A nanobody against reactive intermediate/imine deaminase

The surface that this nanobody covers on a bacterial reactive intermediate/imine deaminase is built from loops. One offers exposed backbone around a pair of glycines, another mixes aliphatic and amide side chains, and a third carries a lysine, a proline and a phenylalanine. All structures and binding effects described here are computed, not measured.

Target sequence: MEEKHAFQTDKAAITGGPYSQAIIHNGLIYTSGQGAIDPKTNQISLGTIEEESKLAMENLRIILEEAGSSLDKVLKVTVYLIDMREYGRFNEVYKKFFEKNPPARTCVQAAKLPFGARVEIDVIACV

Starting nanobody: EVQLVESGGGLVQPGRSLTLSCAASGFTFSDYVMGWYRQAPGKQRELVAAIENRITFYADSVKGRFTISRDNAKNSIYLQMNSLRPEDTALYYCAKIASIYITLFDTDKYNYWGQGTQVTVSS

In silico complex, binder last:
Amino acid sequence: MEEKHAFQTDKAAITGGPYSQAIIHNGLIYTSGQGAIDPKTNQISLGTIEEESKLAMENLRIILEEAGSSLDKVLKVTVYLIDMREYGRFNEVYKKFFEKNPPARTCVQAAKLPFGARVEIDVIACV
Amino acid sequence: EVQLVESGGGLVQPGRSLTLSCAASGFTFSDYVMGWYRQAPGKQRELVAAIENRITFYADSVKGRFTISRDNAKNSIYLQMNSLRPEDTALYYCAKIASIYITLFDTDKYNYWGQGTQVTVSS
């Protein structure tokens, strides 16, 4: 099949390291992990699990929409939490982004996340 | 060999500004998270600001007053310090940060450090 395509938008948090913001291949988009980075300033904005989850989900939504996709087209979500005791609070924010036919999801606790963030999320979606 | 050379420290009055510079050599500069730490007398060395590409992190105590930047062509990072306070008095260290899993007081054993430049804020 055809070569993979790197996708990038300046409207969401940029990548800090040697990886693409997202990859598009065969009608699917694979995002990098998104976290608590303010998409307007690219400043890390740590806070409560609610604040960080909202930022992570907003970055994902922007990336998907700029690529011609949407949260409605998400197939799989992978969630990394620093503290599983915050799982319920995370879910209260998360559910507002997925109303119908929510995607498949894996959620695990990580030992550490970049810059001390509480949450990092990646998705695979249809384009 | 990794070398980090800080400059720009000095004695200033409260409310004034300083710019710190750090020249780096001995590694592929653009590949690494760089940062500024500071150590006040009797205190632990603490993270002040970090930068990876254009993504920045600031300690709460300096947010809005300090700005970190990097120039990959000059292998340098900078710290613009505005509205300086006596509490900012410290020895400021440039760092090549080995891990982006940093905490406020984490002094990762794989970090590389410069000699430091003294900033003293007093009337």

In the binder's CDR2 loop, residues 52 to 58 lie across the target's Ile14 to Gly16 and Asn42 to Leu46, also reaching Ile37 and Phe115. In CDR3, binder residues 100 to 102 cover the target's Lys112 to Phe115. Each variant is made from, and compared with, the best design so far, called the working design.

Let's talk about N53H/I100V, which is predicted to hurt binding badly. The binder's Asn53 normally hydrogen-bonds to the backbone of target Thr15, while Ile100 rests on target Pro114 and Phe115. Histidine may fit the first site poorly and valine may underfill the second, but the variant cannot be placed reliably on the target, so its contacts are unknown. The starting design stays.

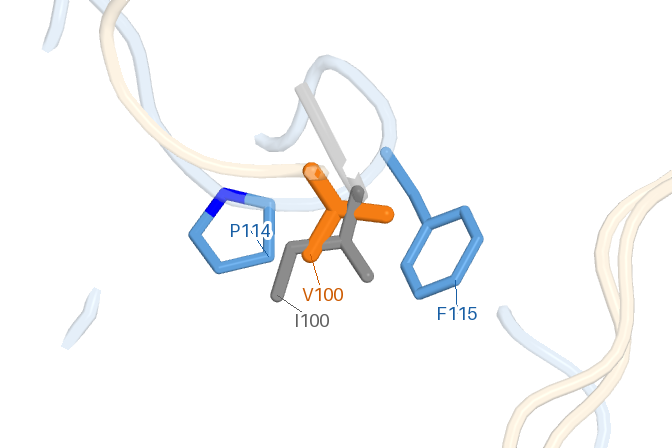
I100V beside target Pro114 and Phe115, with the old side chain gray, the new one orange and target residues blue. Only one of the repeated predictions is pictured each time, with dashes for its possible hydrogen bonds; the discussion ignores those that don't recur across predictions.

Predicted binding after Y58K/Y101I is far worse than that of the working design. The swaps remove aromatic rings that lie against target Gln43 and target Lys112 to Pro114, respectively. Losing either broad surface could matter, though no dependable model of the complex emerges to say which. Neither swap is kept.

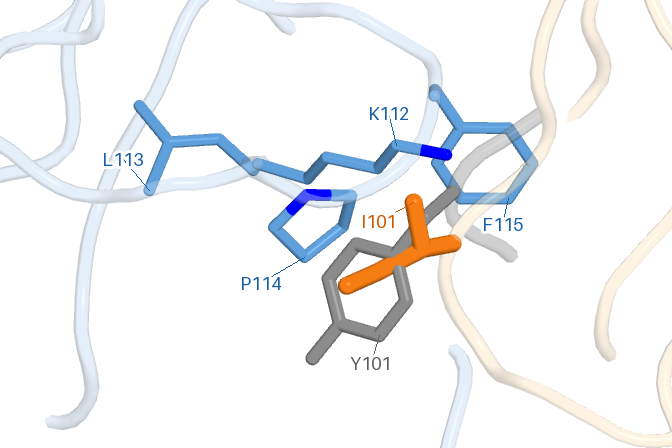
Y101I beside target Lys112, Leu113, Pro114 and Phe115.

The outcome of N53G/Y58R is a large loss of predicted binding. Glycine has no side chain to bond with target Thr15, and arginine puts a flexible, charged group where a ring meets target Gln43. Both are plausible costs, but the binder's placement is again uncertain, and the pair is dropped.

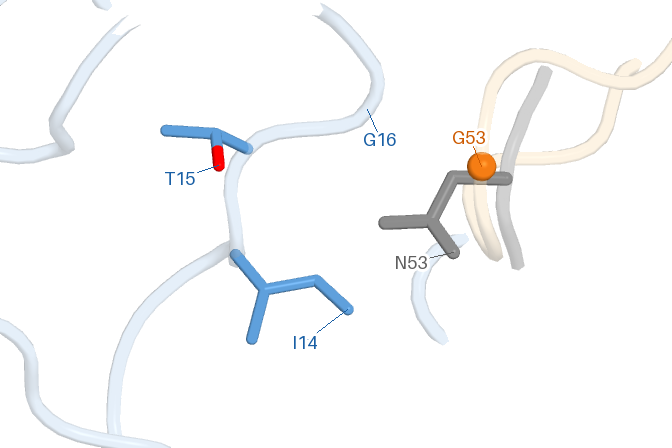
N53G beside target Ile14, Thr15 and Gly16.

Consider F57L/Y101D, which leaves predicted binding about the same. The binder's Leu57 reaches target Ile44, Leu46 and Phe115 just as phenylalanine does, suggesting that a ring is unnecessary here. Its Asp101 gives up target Leu113 and Pro114 but forms a salt bridge with Lys112, which may offset the lost packing. The working design is unchanged.

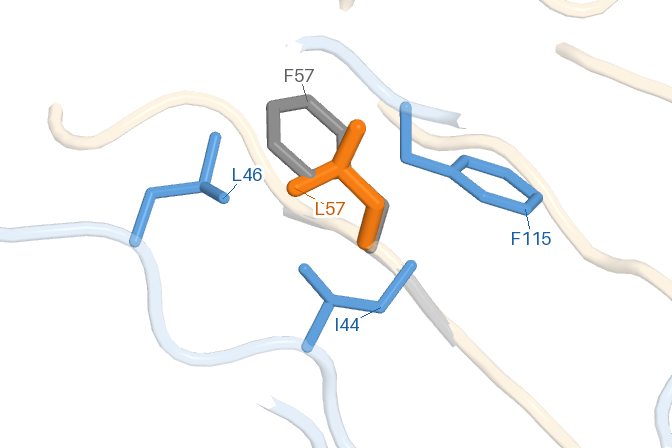
F57L beside target Ile44, Leu46 and Phe115.

Binding after N53L/F57G/Y101E is predicted to be far weaker, and the variant is set aside. It yields no trustworthy arrangement on the target. Glutamate could in principle pair with target Lys112, but leucine's side chain cannot hydrogen-bond to target Thr15, and glycine offers nothing to cover target Ile44, Leu46 and Phe115.

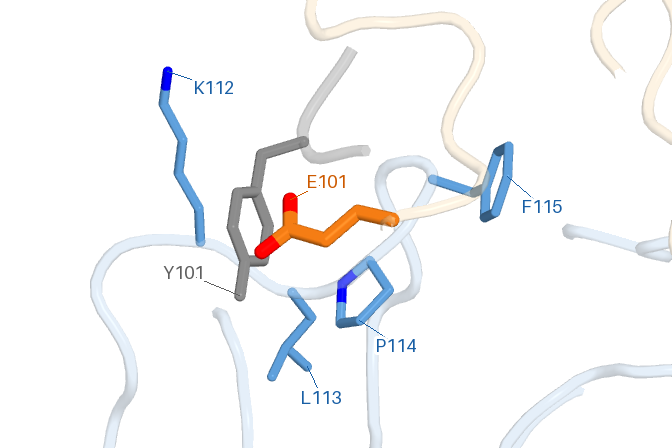
Y101E, with the variant laid onto the earlier design's pose, beside target Lys112 to Phe115.

The outcome of E52W/F57M is a gain in predicted binding. Where the binder's Glu52 merely touches target Gly16, Trp52 hydrogen-bonds to that residue's backbone and also spreads over Gly17, Tyr19 and Phe115. Glycines leave the main chain exposed, which suits a flat ring bearing an NH donor. The binder's Met57 holds target Ile44 and Phe115 but loses Leu46. The contacts point toward tryptophan, although its effect is not isolated. Both swaps enter the working design.

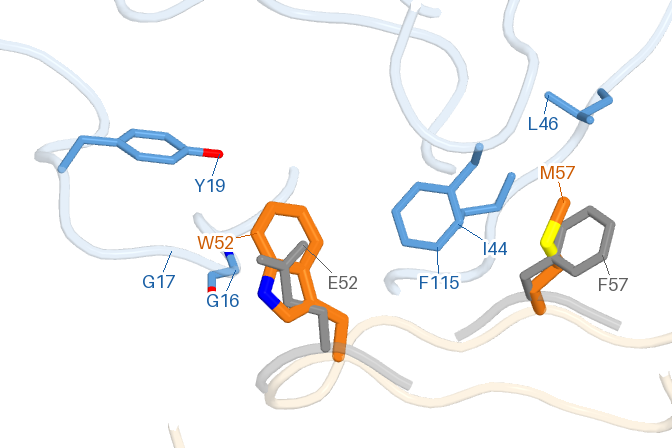
E52W/F57M among target Gly16, Gly17, Tyr19, Ile44, Leu46 and Phe115.

Now take M57A/I100F/Y101T, which hurts predicted binding and is not kept. The binder's short Ala57 retains target Ile44 but loses Phe115. Its Phe100 only grazes target Pro114 and Phe115, without the backbone hydrogen bond that Ile100 makes, and its Thr101 scarcely reaches target Lys112 and Phe115. Together the swaps appear to loosen the hold on this loop.

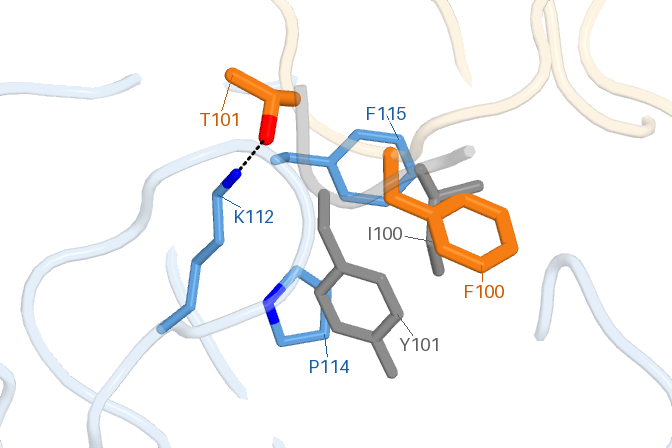
I100F/Y101T, with the old binder laid onto the new pose, beside target Lys112, Pro114 and Phe115.

Computed binding after I100L/K109E is better than that of the working design. Like isoleucine, the binder's Leu100 sits against target Pro114 and Phe115 and bonds to the latter backbone to backbone. Binder position 109 has no lasting contact with either charge. The contacts therefore do not explain the gain, though leucine, branching farther from the main chain, may fit more easily. Both swaps are carried forward.

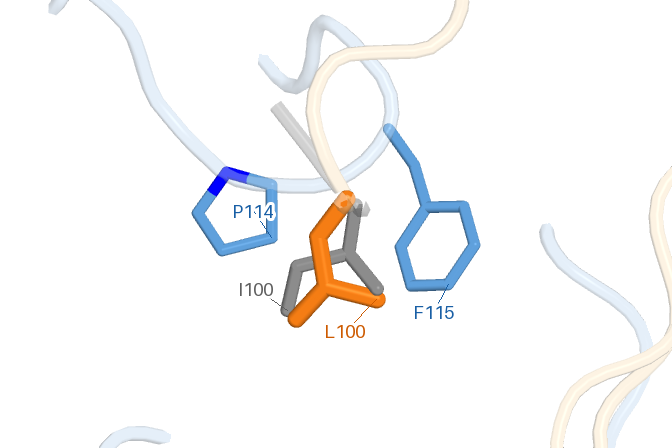
I100L beside target Pro114 and Phe115.

The outcome of W52D/T56W/I102M is a large predicted loss, and no reliable complex results. Aspartate removes the ring covering target Gly16 and Gly17. Tryptophan adds bulk where the binder's Thr56 pairs its backbone with target Asn42 and Ile44, and methionine replaces an isoleucine resting on target Phe115. Any of these could contribute, and all are discarded.

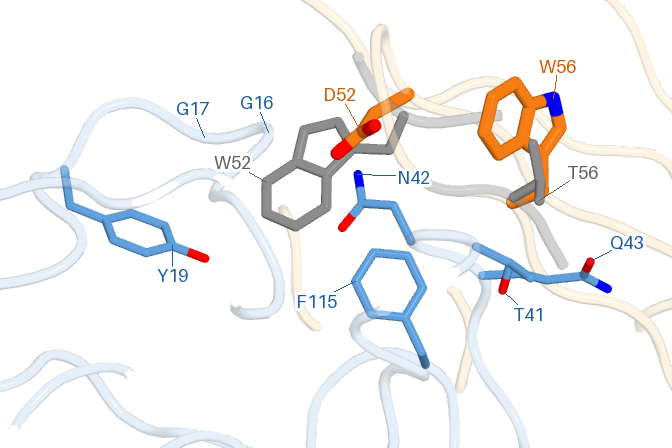
W52D/T56W near target Gly16, Gly17, Tyr19, Asn42, Gln43 and Phe115.

Let's turn to I55L/M57L, which weakens predicted binding. The binder's Leu55 keeps target Ile14 and Ile37 but trades Ile44 for the polar Asn42, while Leu57 trades target Phe115 for Leu46. Since leucine at 57 is tolerated in F57L/Y101D, suspicion leans toward position 55, although the surrounding sequence now differs. Ile55 and Met57 remain in the binder.

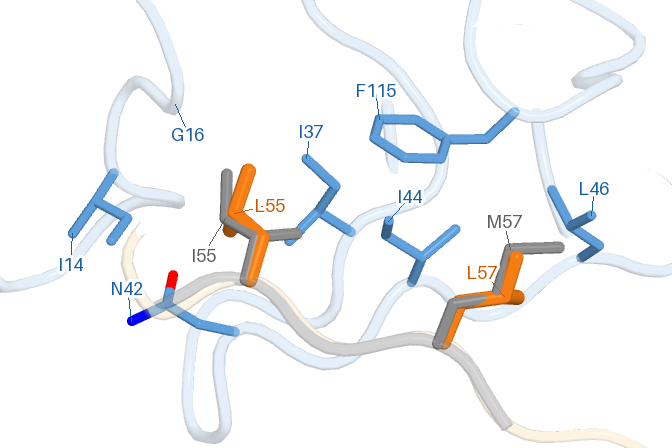
I55L/M57L among target Ile14, Ile37, Asn42, Ile44, Leu46 and Phe115.

Binding after A50V/A98P/L104E is predicted to improve, and all three swaps join the working design. The binder's Val50 reaches target Phe115, which the smaller alanine does not steadily touch. Binder positions 98 and 104 make no persistent contact before or after. Added packing may help, as may stiffening of CDR3 by proline, but their shares cannot be separated.

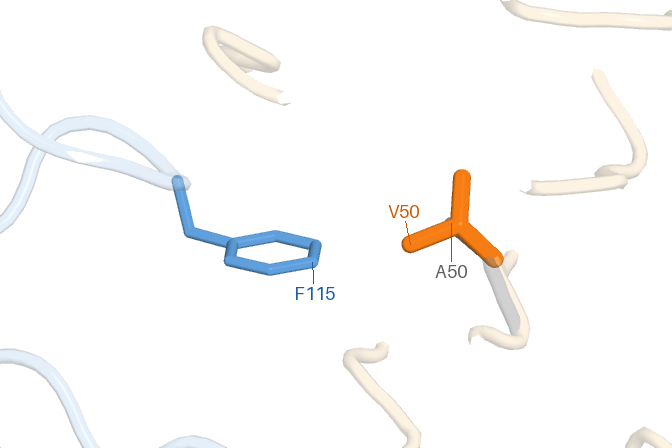
A50V beside target Phe115.

The outcome of V50L/R54M/L100M is a loss of predicted binding. The binder's Leu50 still meets target Phe115, and Met54 still meets target Ile14. Its Met100, however, loses both the packing on target Pro114 and Phe115 and the backbone bond, while its Tyr101 shifts from target Gly116 to Pro114. Disengagement at position 100 seems the likeliest cause. The working design stands.

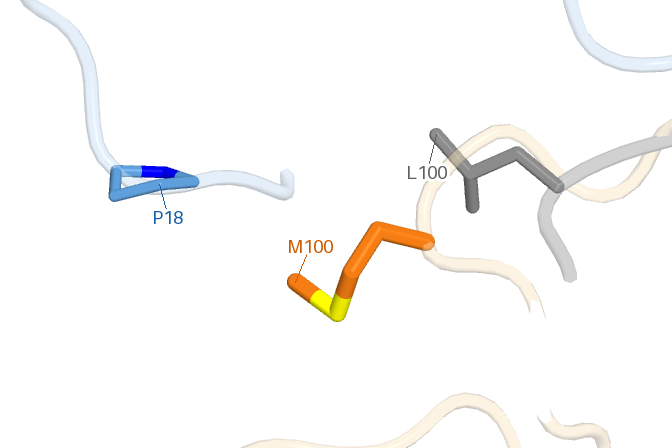
L100M, with the old binder laid onto the new pose, near target Pro18.

Consider N53I/L100I/Y101D, which sharply reduces predicted binding and is rejected. The binder's Ile53 touches target Gly16 but loses the hydrogen bond to Thr15, whereas Ile100 preserves leucine's contacts. The binder's Asp101 leaves target Gly16's distant counterpart, Gly116, and both it and Glu104 form salt bridges with target Lys112, while binder Met57 slips off target Phe115. The new charge pairs apparently cannot repay what is lost.

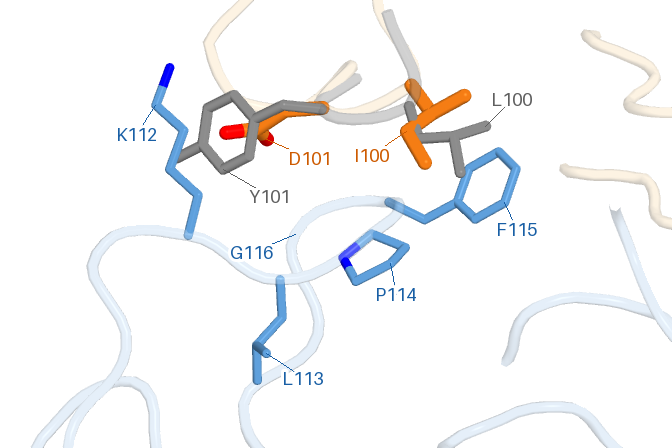
L100I/Y101D beside target Lys112 to Gly116.

Modelled binding after I55L/P98A/L100I is worse than that of the working design, which is retained. The binder's Leu55 again exchanges target Ile44 for Asn42, supporting the idea that isoleucine's shape suits this nonpolar patch. The reversions at binder positions 98 and 100 alter no contacts, but may also carry a cost.

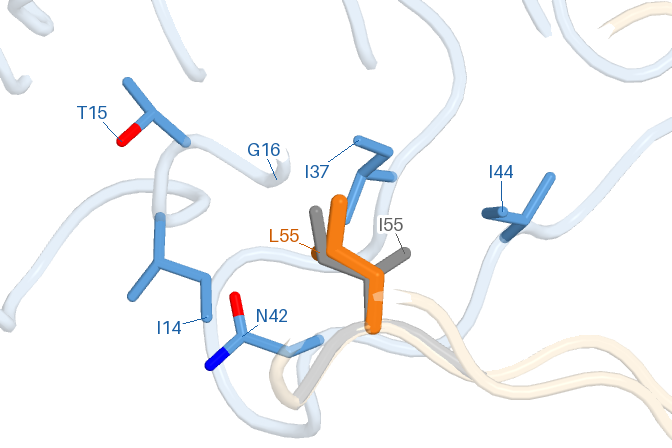
I55L among target Ile14, Ile37, Asn42 and Ile44.

The outcome of W52Q/Y101Q/I102G is a steep fall in predicted binding. The binder's Gln52 keeps the hydrogen bond to target Gly16 but no longer covers Gly17 or Phe115. Its Gln101 only brushes target Lys112, and Gly102 replaces packing on target Phe115 with glancing contacts. The hydrogen bond seems insufficient without the surrounding nonpolar surface, and none of the swaps is kept.

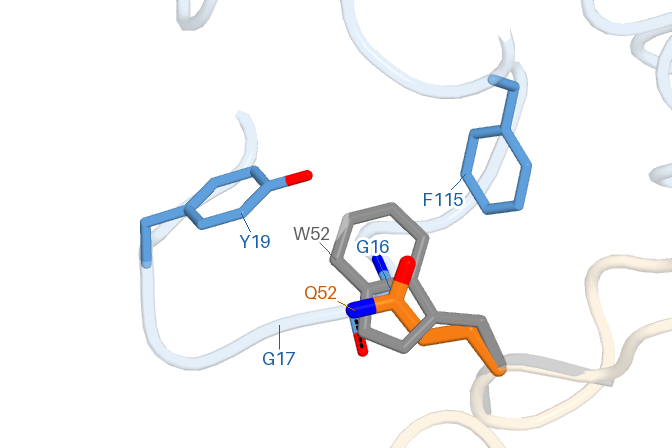
W52Q beside target Gly16, Gly17, Tyr19 and Phe115.

Let's talk about D31S/T107V/Y110D, which helps predicted binding. Binder position 31 lies in CDR1 and the others in CDR3, and none touches the target consistently before or after. The contacts offer no explanation, and an effect on loop shape is only a possibility. All three swaps are adopted.

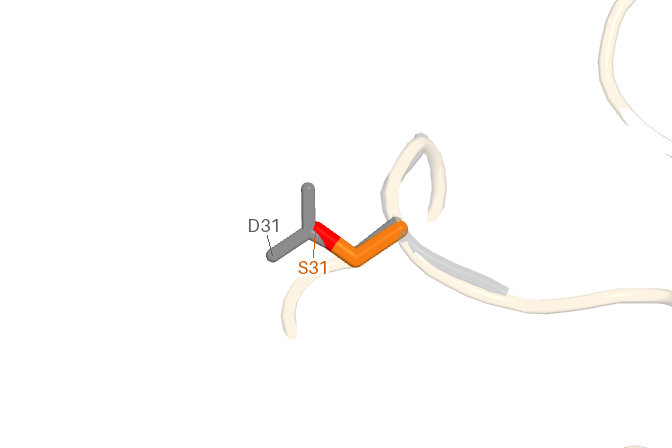
D31S, with no target residue close enough to be drawn.

Binding after L100I/I102P is expected to be far worse, so both swaps are dropped. The binder's Ile100 still lies on target Pro114 and Phe115 but loses its backbone bond. Its Pro102 hardly reaches target Leu113 and Phe115, and its Tyr101 leaves target Gly116. Because isoleucine at 100 keeps that bond in other variants, proline probably distorts the loop.

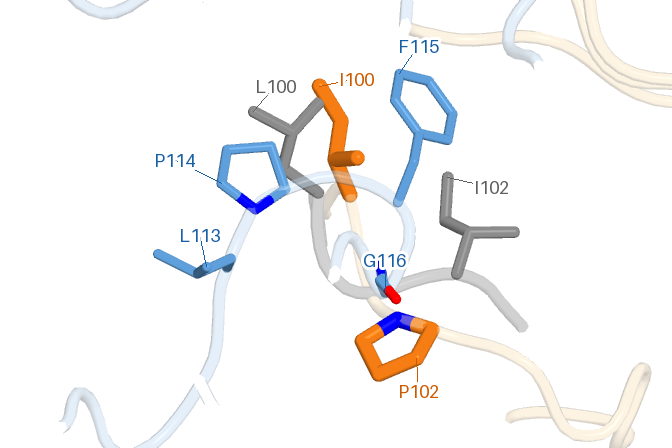
L100I/I102P beside target Leu113, Pro114, Phe115 and Gly116.

The best design overall carries D31S/A50V/E52W/F57M/A98P/I100L/L104E/T107V/K109E/Y110D. It is predicted to bind far better than the starting nanobody, and its interface is modelled with confidence.

Final nanobody: EVQLVESGGGLVQPGRSLTLSCAASGFTFSSYVMGWYRQAPGKQRELVAVIWNRITMYADSVKGRFTISRDNAKNSIYLQMNSLRPEDTALYYCAKIPSLYITEFDVDEDNYWGQGTQVTVSS

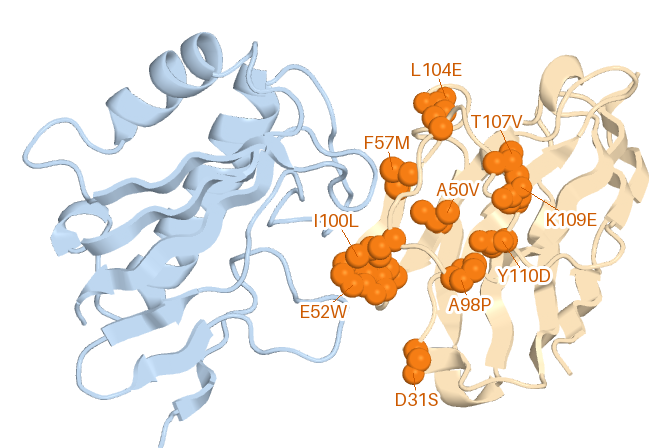
The whole final complex, with the target pale blue, the binder pale orange and side chains that differ from the start as orange spheres.

The predictions favor a binder that surrounds target Phe115 with nonpolar side chains, here Val50, Trp52, Met57, Leu100 and Ile102. Along the target's Thr15 to Gly17, they favor a broad ring with a hydrogen-bond donor at binder position 52 and asparagine at 53. Every variant replacing that asparagine fares far worse, though always alongside other swaps. The binder's Ile55 suits target Ile14, Ile37 and Ile44, with Arg54 and Tyr58 packing nearby, and the backbones at 56 and 100 pair with the target's own. Tyrosine is retained at binder position 101, where a salt bridge to target Lys112 brings no evident advantage.

The predictions argue against stripping the side chains at binder positions 52, 57 or 102, and against leucine at 55, phenylalanine or methionine at 100, and proline at 102. Swaps outside the contact surface can also improve predicted binding. Because every swap is tested in combination, these preferences for single positions remain inferences.